# Substitutions in an antibody Fv modelled against a GIY-YIG nuclease family protein

Target, a GIY-YIG nuclease family protein: MEKTRRRDLVRDYKEIRSRPGVYSLTCEATGETWVGSSRAIGTQVNNIMFSLRHGSHRNRALQHAWTTHGEAGVVYAIVEALDDEEMTGIGRETWLKERLRHWMQILQAKPAIA

Starting Fv, numbered sequentially along each chain: VH: EVQLVESGGGLVQPGRSLRLSCTASGFALMIFAMSWVRQAPGKGLEWVAEIRTKAFNYHTEYAESVKGRFTISRDDSKSIVYLQMNSLRTEDTALYYCTRIVPWFGGGIDDFHTYFEVWGKGTTVTVSS VL: DIQMTQSPSSVSASVGDRVTITCRASQSIDNDLNWYQQKPGKAPKLLIYAASKLYSGVPSRFSGSGSGTDFTLTISSLQPEDFASYFCQQHYYTPLTFGGGTKVEME

The two are predicted to dock like this:
């Protein structure tokens, strides 16, 4: 019988964060959702968190949500990650733009990066 | 407002099947991992099953007591999570909660299964002859 | 499976008392432990996550401590709304498991 350790699953989750892809931030109290795309999802999310903690994030609605409801009140999720490690350059950038546009429409979300 | 509403509970005989539904509103279901947790009358809480998002290939996990009998699934376009319960036993009698799983937010650590943040009111399943 | 042993199973206390509830894991779970409050007829509510972090909107009289196998929830000055059952829950391994609960009731 196969046993699955959560720590191994956490390593897999951290691996997927290093990929290009689309992430979301959701205000729990309102349901308002922002999405962004990045060549490295985790890096951009960390930069956003840094700016939110210092009150300097340029997306005013997102900054307001974070300031009002705190760090636990703005929930981060990975929406889609690129699984083709060979896709680079213009192909990757085109894919990121297309997927960002797609998820903004589907989630009725605003851009996370102003 | 963020809501989870469970339905489909009822009284059934042992060996029969039942399908629970959990309807989500006020948030985009497709971007959250979801879980079922049950509570037998006058007893503590027991985790039953979880299902991840599309980004994680909808991976599922089950408590040993239900493995092979229960199936968790989701229809993100309808904002519904399901629990198909086959071969029901009297020990499956409980109030079944649907829950949203939130990963640890902030810091340098991401975890997609940090806590059960939003709970429904539950739907009662009674398995009795 | 990781067993979570909670103690005491119940405690009688008065408003203003300091209440301490303990939770022991059958193996190390680092800080992958949550605390929930449940009032009769209601769904559980999250109080503490990651062993010691206070969830949004939870009063500061609640605190959590510990790592590894031994964890503690403390209510520094019990309020009338704090009479409830309390559950710990680990998220280190599936199956995710809860402690048996501690009922805090009025003396």

All structures and binding effects described here are inferred by computation, and none has been measured.

## 1. Light Y49I

As a variant of the starting Fv, light Y49I is predicted to be a stronger binder. The framework tyrosine only grazes target A72, and the isoleucine makes no consistent target contact. Elsewhere, heavy I109 gains a backbone hydrogen bond to target R17. The local contacts do not explain the gain, which may be indirect. This candidate becomes the current lead.

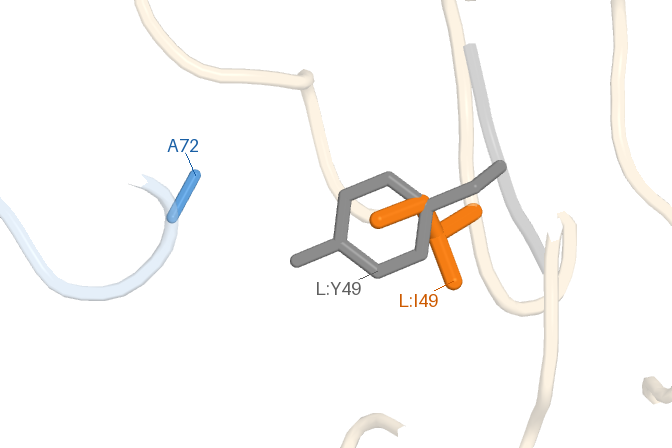
Light Y49I is shown with target A72, with the old side chain gray, the new one orange and the target blue, as in every close-up. Here and below, any dashes link polar atoms that lie close in one sampled model; a bond that most other predictions lack is treated as absent in the text.

## 2. Heavy A28I and light T94D

The binder with heavy A28I and light T94D is predicted to underperform the current lead. Both sites turn a marginal contact into a definite one: heavy I28 in CDR-H1 rests against target L107, and light D94 in CDR-L3 forms a salt bridge with target R6.

However, the nearby heavy M30 and I31 lose contact with target I106 and A77, respectively, and the bond from heavy I109 to target R17 disappears. These losses may outweigh the gains, but neither substitution can be blamed alone. Neither is kept.

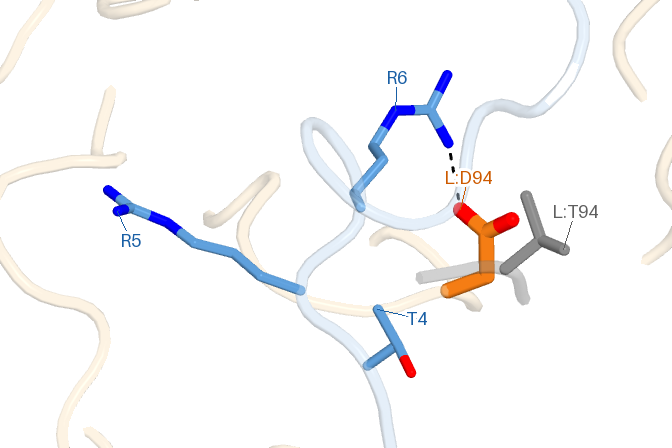
Light T94D is shown with target T4, R5 and R6.

## 3. Light Y93D

The predicted effect of light Y93D is that binding gets neither stronger nor weaker. The CDR-L3 tyrosine lies against target R6 in the current lead, whereas the aspartate contacts target T4 and hydrogen-bonds to the backbone of R5. The Fv repositions, gaining a salt bridge from heavy E50 to target R5 and packing around target Y13, but losing hydrogen bonds to target R53 and R17. The exchange appears to balance, and light Y93 stays.

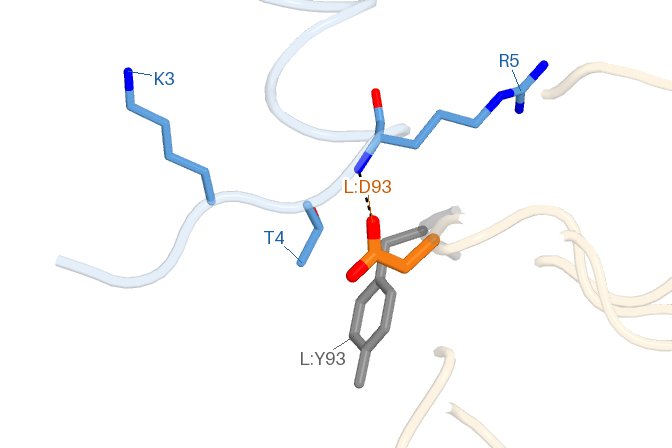
Light Y93D is shown with target K3, T4 and R5, with the old binder superposed on the new pose.

## 4. Heavy G106Y

Compared with the current lead, heavy G106Y gives far worse predicted binding. The CDR-H3 glycine lightly touches target R53, and with tyrosine in its place the complex cannot be modelled reliably. The loop may lack room for a ring here, or may need a backbone conformation that glycine adopts more easily. The glycine is retained.

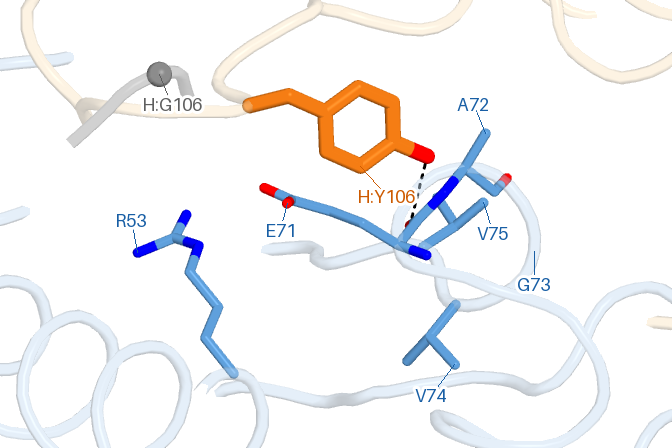
Heavy G106Y is shown with target R53, E71, A72, G73, V74 and V75.

## 5. Light H91S

When light H91S is applied, binding is expected to weaken sharply. This CDR-L3 histidine has no persistent target contact in the current lead, yet the serine variant yields no dependable binding arrangement. Direct contacts do not account for the loss, although the histidine may support neighbouring loops in this particular Fv. The substitution is dropped.

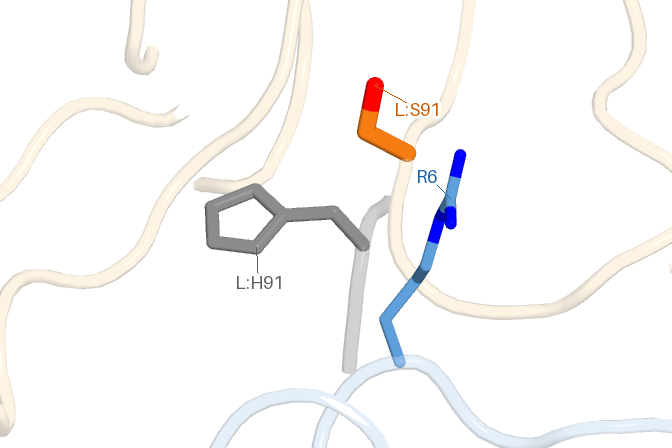
Light H91S is shown with target R6.

## 6. Heavy T114D and light D30S

Against the target, the form with heavy T114D and light D30S is predicted to perform worse than the current lead. Heavy T114 in CDR-H3 has no stable target contact, while its replacement forms a salt bridge with target R6. Light position 30 in CDR-L1 makes no lasting contact with either side chain.

The Fv shifts, and heavy E50 also pairs with target R6, but the salt bridge from heavy R52 to target D12 and the bond from heavy I109 to target R17 are lost. New charge pairs thus seem able to come at the cost of existing interactions. The two effects cannot be separated, and the lead is unchanged.

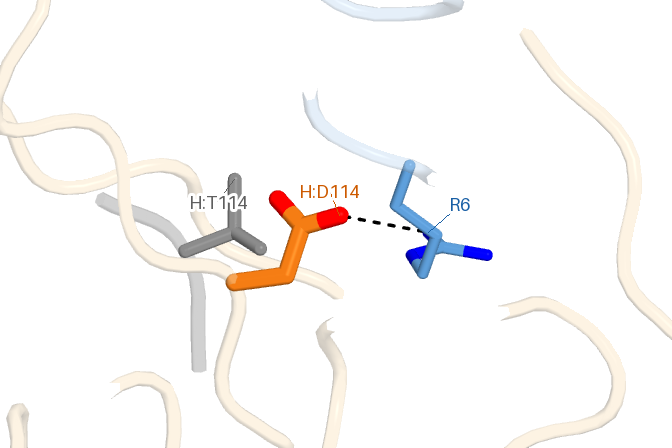
Heavy T114D is shown with target R6.

## 7. Heavy F112K

As a variant of the current lead, heavy F112K is predicted to be a much weaker binder. The CDR-H3 phenylalanine sits against Y13 on a target helix, and the lysine variant cannot be placed on the target with confidence. Lysine probably both removes nonpolar packing and introduces a charge that is costly to bury. It is not adopted.

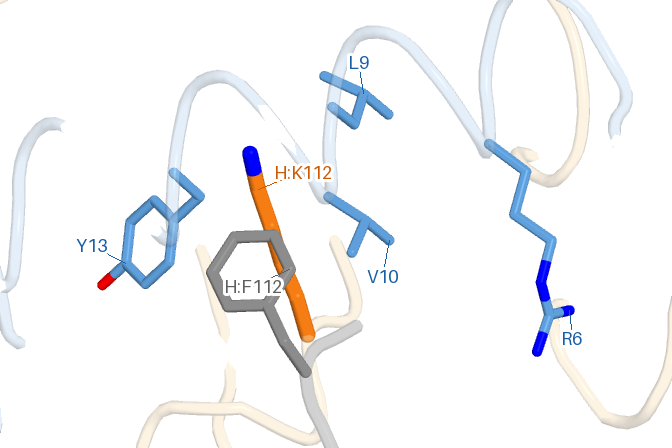
Heavy F112K is shown with target R6, L9, V10 and Y13.

## 8. Heavy A55V and heavy F112I

The binder with heavy A55V and F112I is predicted to outbind the current lead. In CDR-H2, the larger valine keeps the alanine's contact with target I78 and also reaches E80 on the same strand. In CDR-H3, the isoleucine retains target Y13 and adds L9 and V10 on the same helix. The pose adjusts, with heavy I109 meeting target G42 and trading its backbone bond to target R17 for one to N46.

Branched aliphatic side chains appear to fit these surfaces well, although the contribution of each is unresolved. Both substitutions enter the lead.

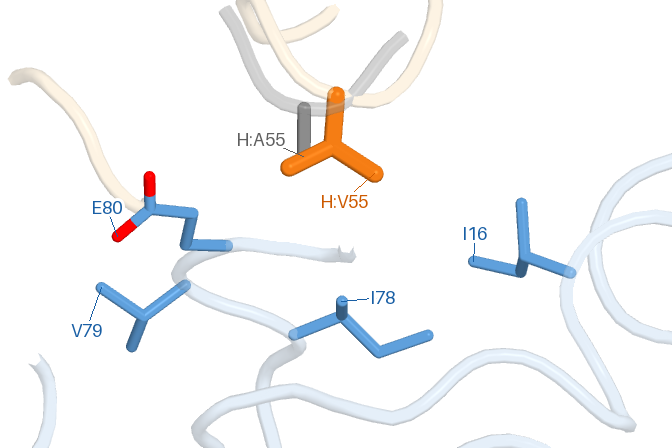
Heavy A55V is shown with target I16, I78, V79 and E80.

## 9. Heavy P103G

The predicted effect of heavy P103G is that binding gets much weaker. The CDR-H3 proline only skims target Y13 and Y76, but the glycine variant has no well-defined position on the target. With so little contact to lose, a plausible cause is that glycine makes the loop too flexible. The proline stays.

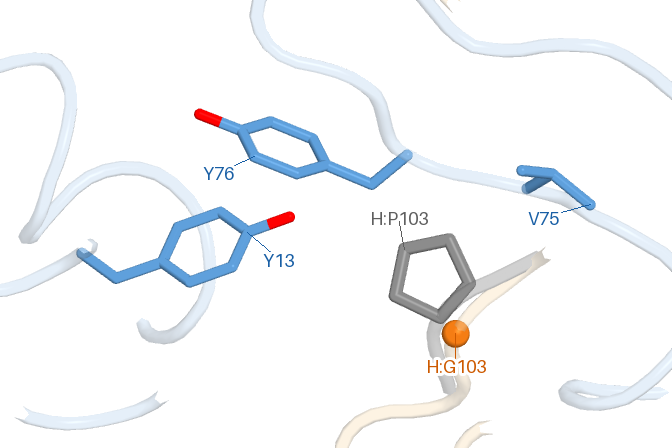
Heavy P103G is shown with target Y13, V75 and Y76, with the variant superposed on the earlier design's pose.

## 10. Light D32Y

Relative to the current lead, light D32Y gives better predicted binding. The CDR-L1 aspartate has no regular partner on the target, whereas the tyrosine both lies against target R6 and hydrogen-bonds to it. Light Y92 also gains contact with that arginine. Tyrosine suits arginine by offering a flat ring and a polar hydroxyl, though removal of the aspartate could itself contribute. The substitution is carried forward.

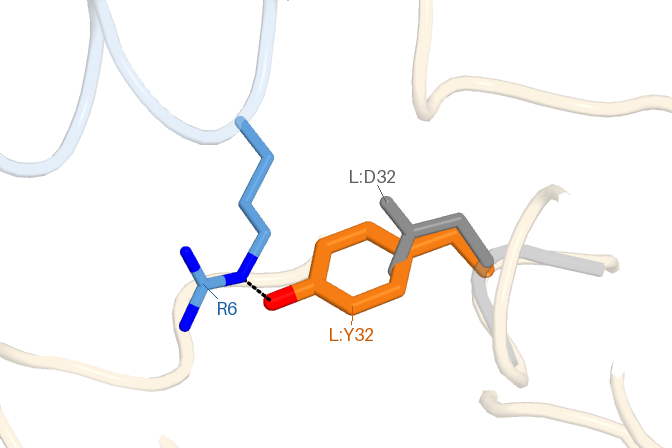
Light D32Y is shown with target R6.

## 11. Light Y32K

When light Y32K is applied, binding is expected to remain about the same. The lysine loses both of the tyrosine's interactions with target R6 and forms no steady replacement. Meanwhile, heavy D110 switches its salt bridge from target K14 to R17, and heavy T114 exchanges a hydrogen bond to target R5 for contact with L9.

Because lysine does as well as tyrosine, the preceding gain may owe more to removing aspartate than to engaging target R6. Alternatively, the CDR-H3 rearrangement may compensate. The lead keeps light Y32.

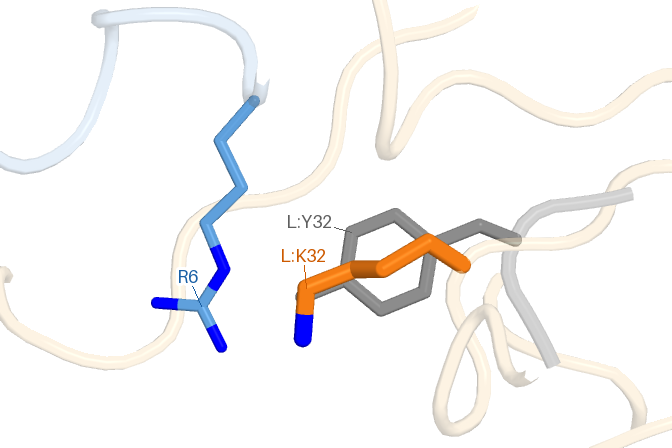
Light Y32K is shown with target R6.

## 12. Light H91S

Against the target, the light H91S form is predicted to perform on a par with the current lead. The histidine now makes a backbone hydrogen bond to target R5, which the serine only brushes. Heavy Y115 gains a hydrogen bond to the backbone of target A72, while light Y55 loses one to target E28.

The same substitution is highly damaging in candidate 5. The lead has since acquired heavy A55V, heavy F112I and light D32Y, which may together make it less dependent on the histidine. Light H91 is retained.

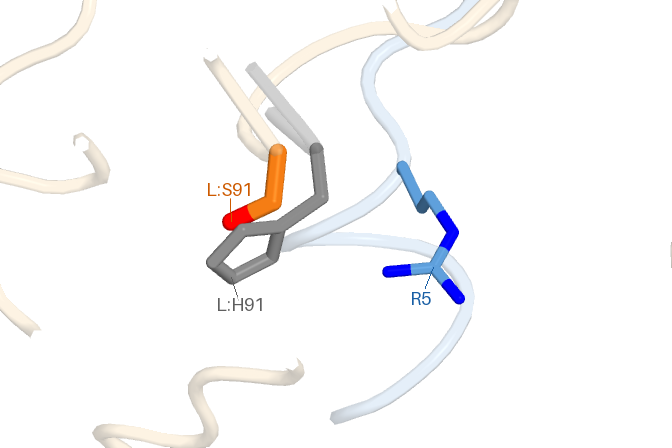
Light H91S is shown with target R5.

## 13. Heavy G106S and light H91Y

As a variant of the current lead, the Fv with heavy G106S and light H91Y is predicted to be a weaker binder. Heavy G106 and light H91 make backbone hydrogen bonds to target R53 and R5, respectively, and both replacements leave only glancing contacts. Heavy T114 also loses its hold on target R5.

A new side chain can disturb a backbone bond by displacing its loop, which may be happening here. Either substitution could be responsible for the decline, and neither is kept.

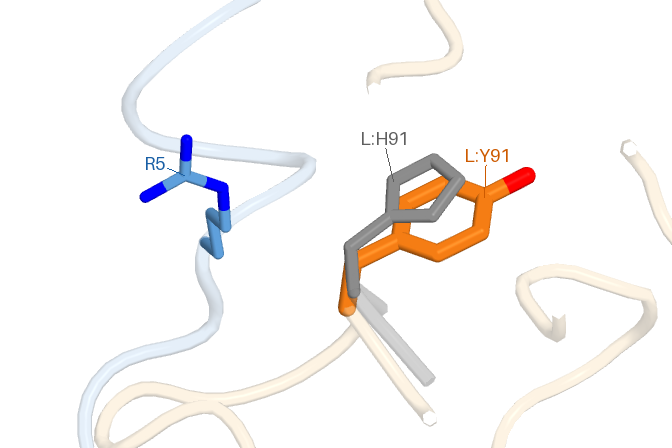
Light H91Y is shown with target R5.

## 14. Heavy E117N

The binder with heavy E117N is predicted to outbind the current lead. The CDR-H3 glutamate presses against target E28, bringing two negative charges together, whereas the neutral asparagine hydrogen-bonds to it. Replacing repulsion with a polar partnership is the likely source of the gain. Heavy I31 also gains contact with target A77, as do light I2 and P95 with target E2. This candidate becomes the current lead.

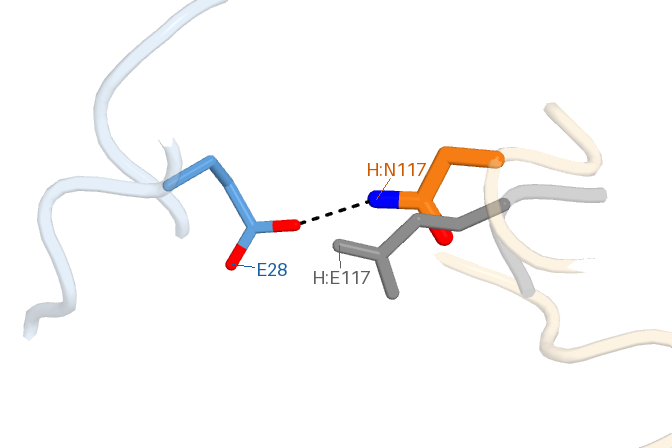
Heavy E117N is shown with target E28.

## 15. Heavy M30S and heavy G108S

The predicted effect of heavy M30S with heavy G108S is that binding gets neither stronger nor weaker. The CDR-H1 methionine leans on target W103, which the shorter serine scarcely reaches. At heavy position 108 in CDR-H3, glycine and serine both make only slight contact with target N46. The methionine contact seems dispensable, unless the two changes offset each other. The lead is unchanged.

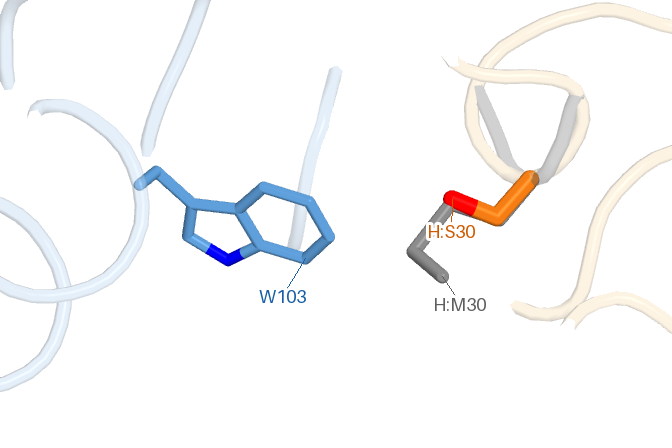
Heavy M30S is shown with target W103.

## 16. Heavy P103W

Set beside the current lead, heavy P103W gives roughly equivalent predicted binding. The proline's faint contacts with target Y13 and Y76 give way to packing of the indole against target L9 and Y13. Heavy W104 and light K53 gain polar interactions with target E71, but CDR-H1 loses contacts with target A77 and V75, and heavy F105 loses its backbone bond to target R53.

These changes appear to cancel. Proline is not essential in this lead, so the loss in candidate 9 may reflect glycine's flexibility or a less tolerant Fv. The tryptophan is not adopted.

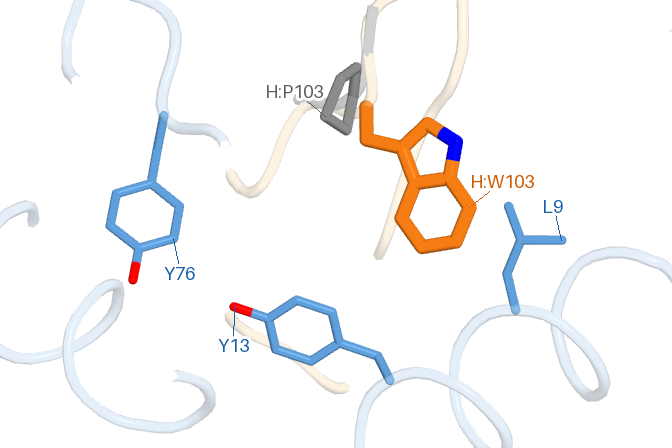
Heavy P103W is shown with target L9, Y13 and Y76.

## Final design and target preferences

The best design is candidate 14, which carries heavy A55V, F112I and E117N with light D32Y and Y49I. It is predicted to bind far better than the starting Fv, and its interface is modelled with confidence.

Final Fv: VH: EVQLVESGGGLVQPGRSLRLSCTASGFALMIFAMSWVRQAPGKGLEWVAEIRTKVFNYHTEYAESVKGRFTISRDDSKSIVYLQMNSLRTEDTALYYCTRIVPWFGGGIDDIHTYFNVWGKGTTVTVSS VL: DIQMTQSPSSVSASVGDRVTITCRASQSIDNYLNWYQQKPGKAPKLLIIAASKLYSGVPSRFSGSGSGTDFTLTISSLQPEDFASYFCQQHYYTPLTFGGGTKVEME

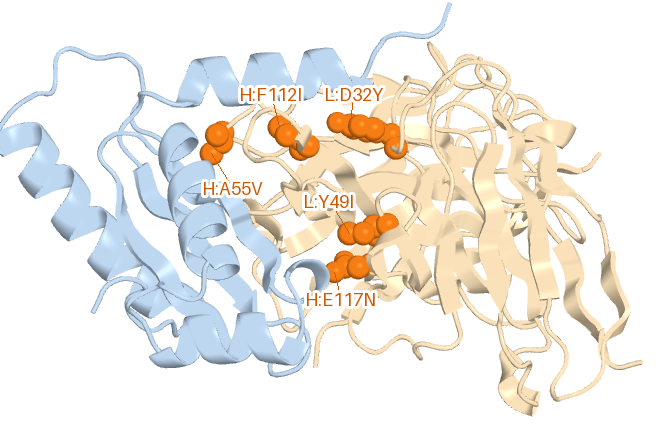
The final complex is shown with the target pale blue, the binder pale orange and the side chains that differ from the start as orange spheres.

The predictions favor nonpolar coverage of the target helix bearing V10, Y13 and I16, supplied by heavy F56, F105, I109 and I112. Heavy I31, F32, V55 and V102 cover target strand residues from V75 to E80. Valine at heavy 55 and isoleucine at heavy 112 are favored as a pair, while lysine at heavy 112 is strongly disfavored.

Around this core, the model favors complementary charges, pairing heavy E50, R52, R100 and D110 with target R5, D12, E28 and K14, respectively. Heavy 117, also beside target E28, does better with a neutral amide than with an acid. Light residues 91 to 94 hold the target's N-terminal segment through backbone hydrogen bonds. Light 32 does well with tyrosine or lysine in place of aspartate, and light 49 favors isoleucine over tyrosine without a clear contact to explain it.

The predictions also favor keeping glycine at heavy 106, avoiding it at heavy 103, and retaining histidine at light 91, where tolerance of serine depends on the rest of the Fv. They give no support to adding salt bridges to target R6 when established contacts are lost in exchange.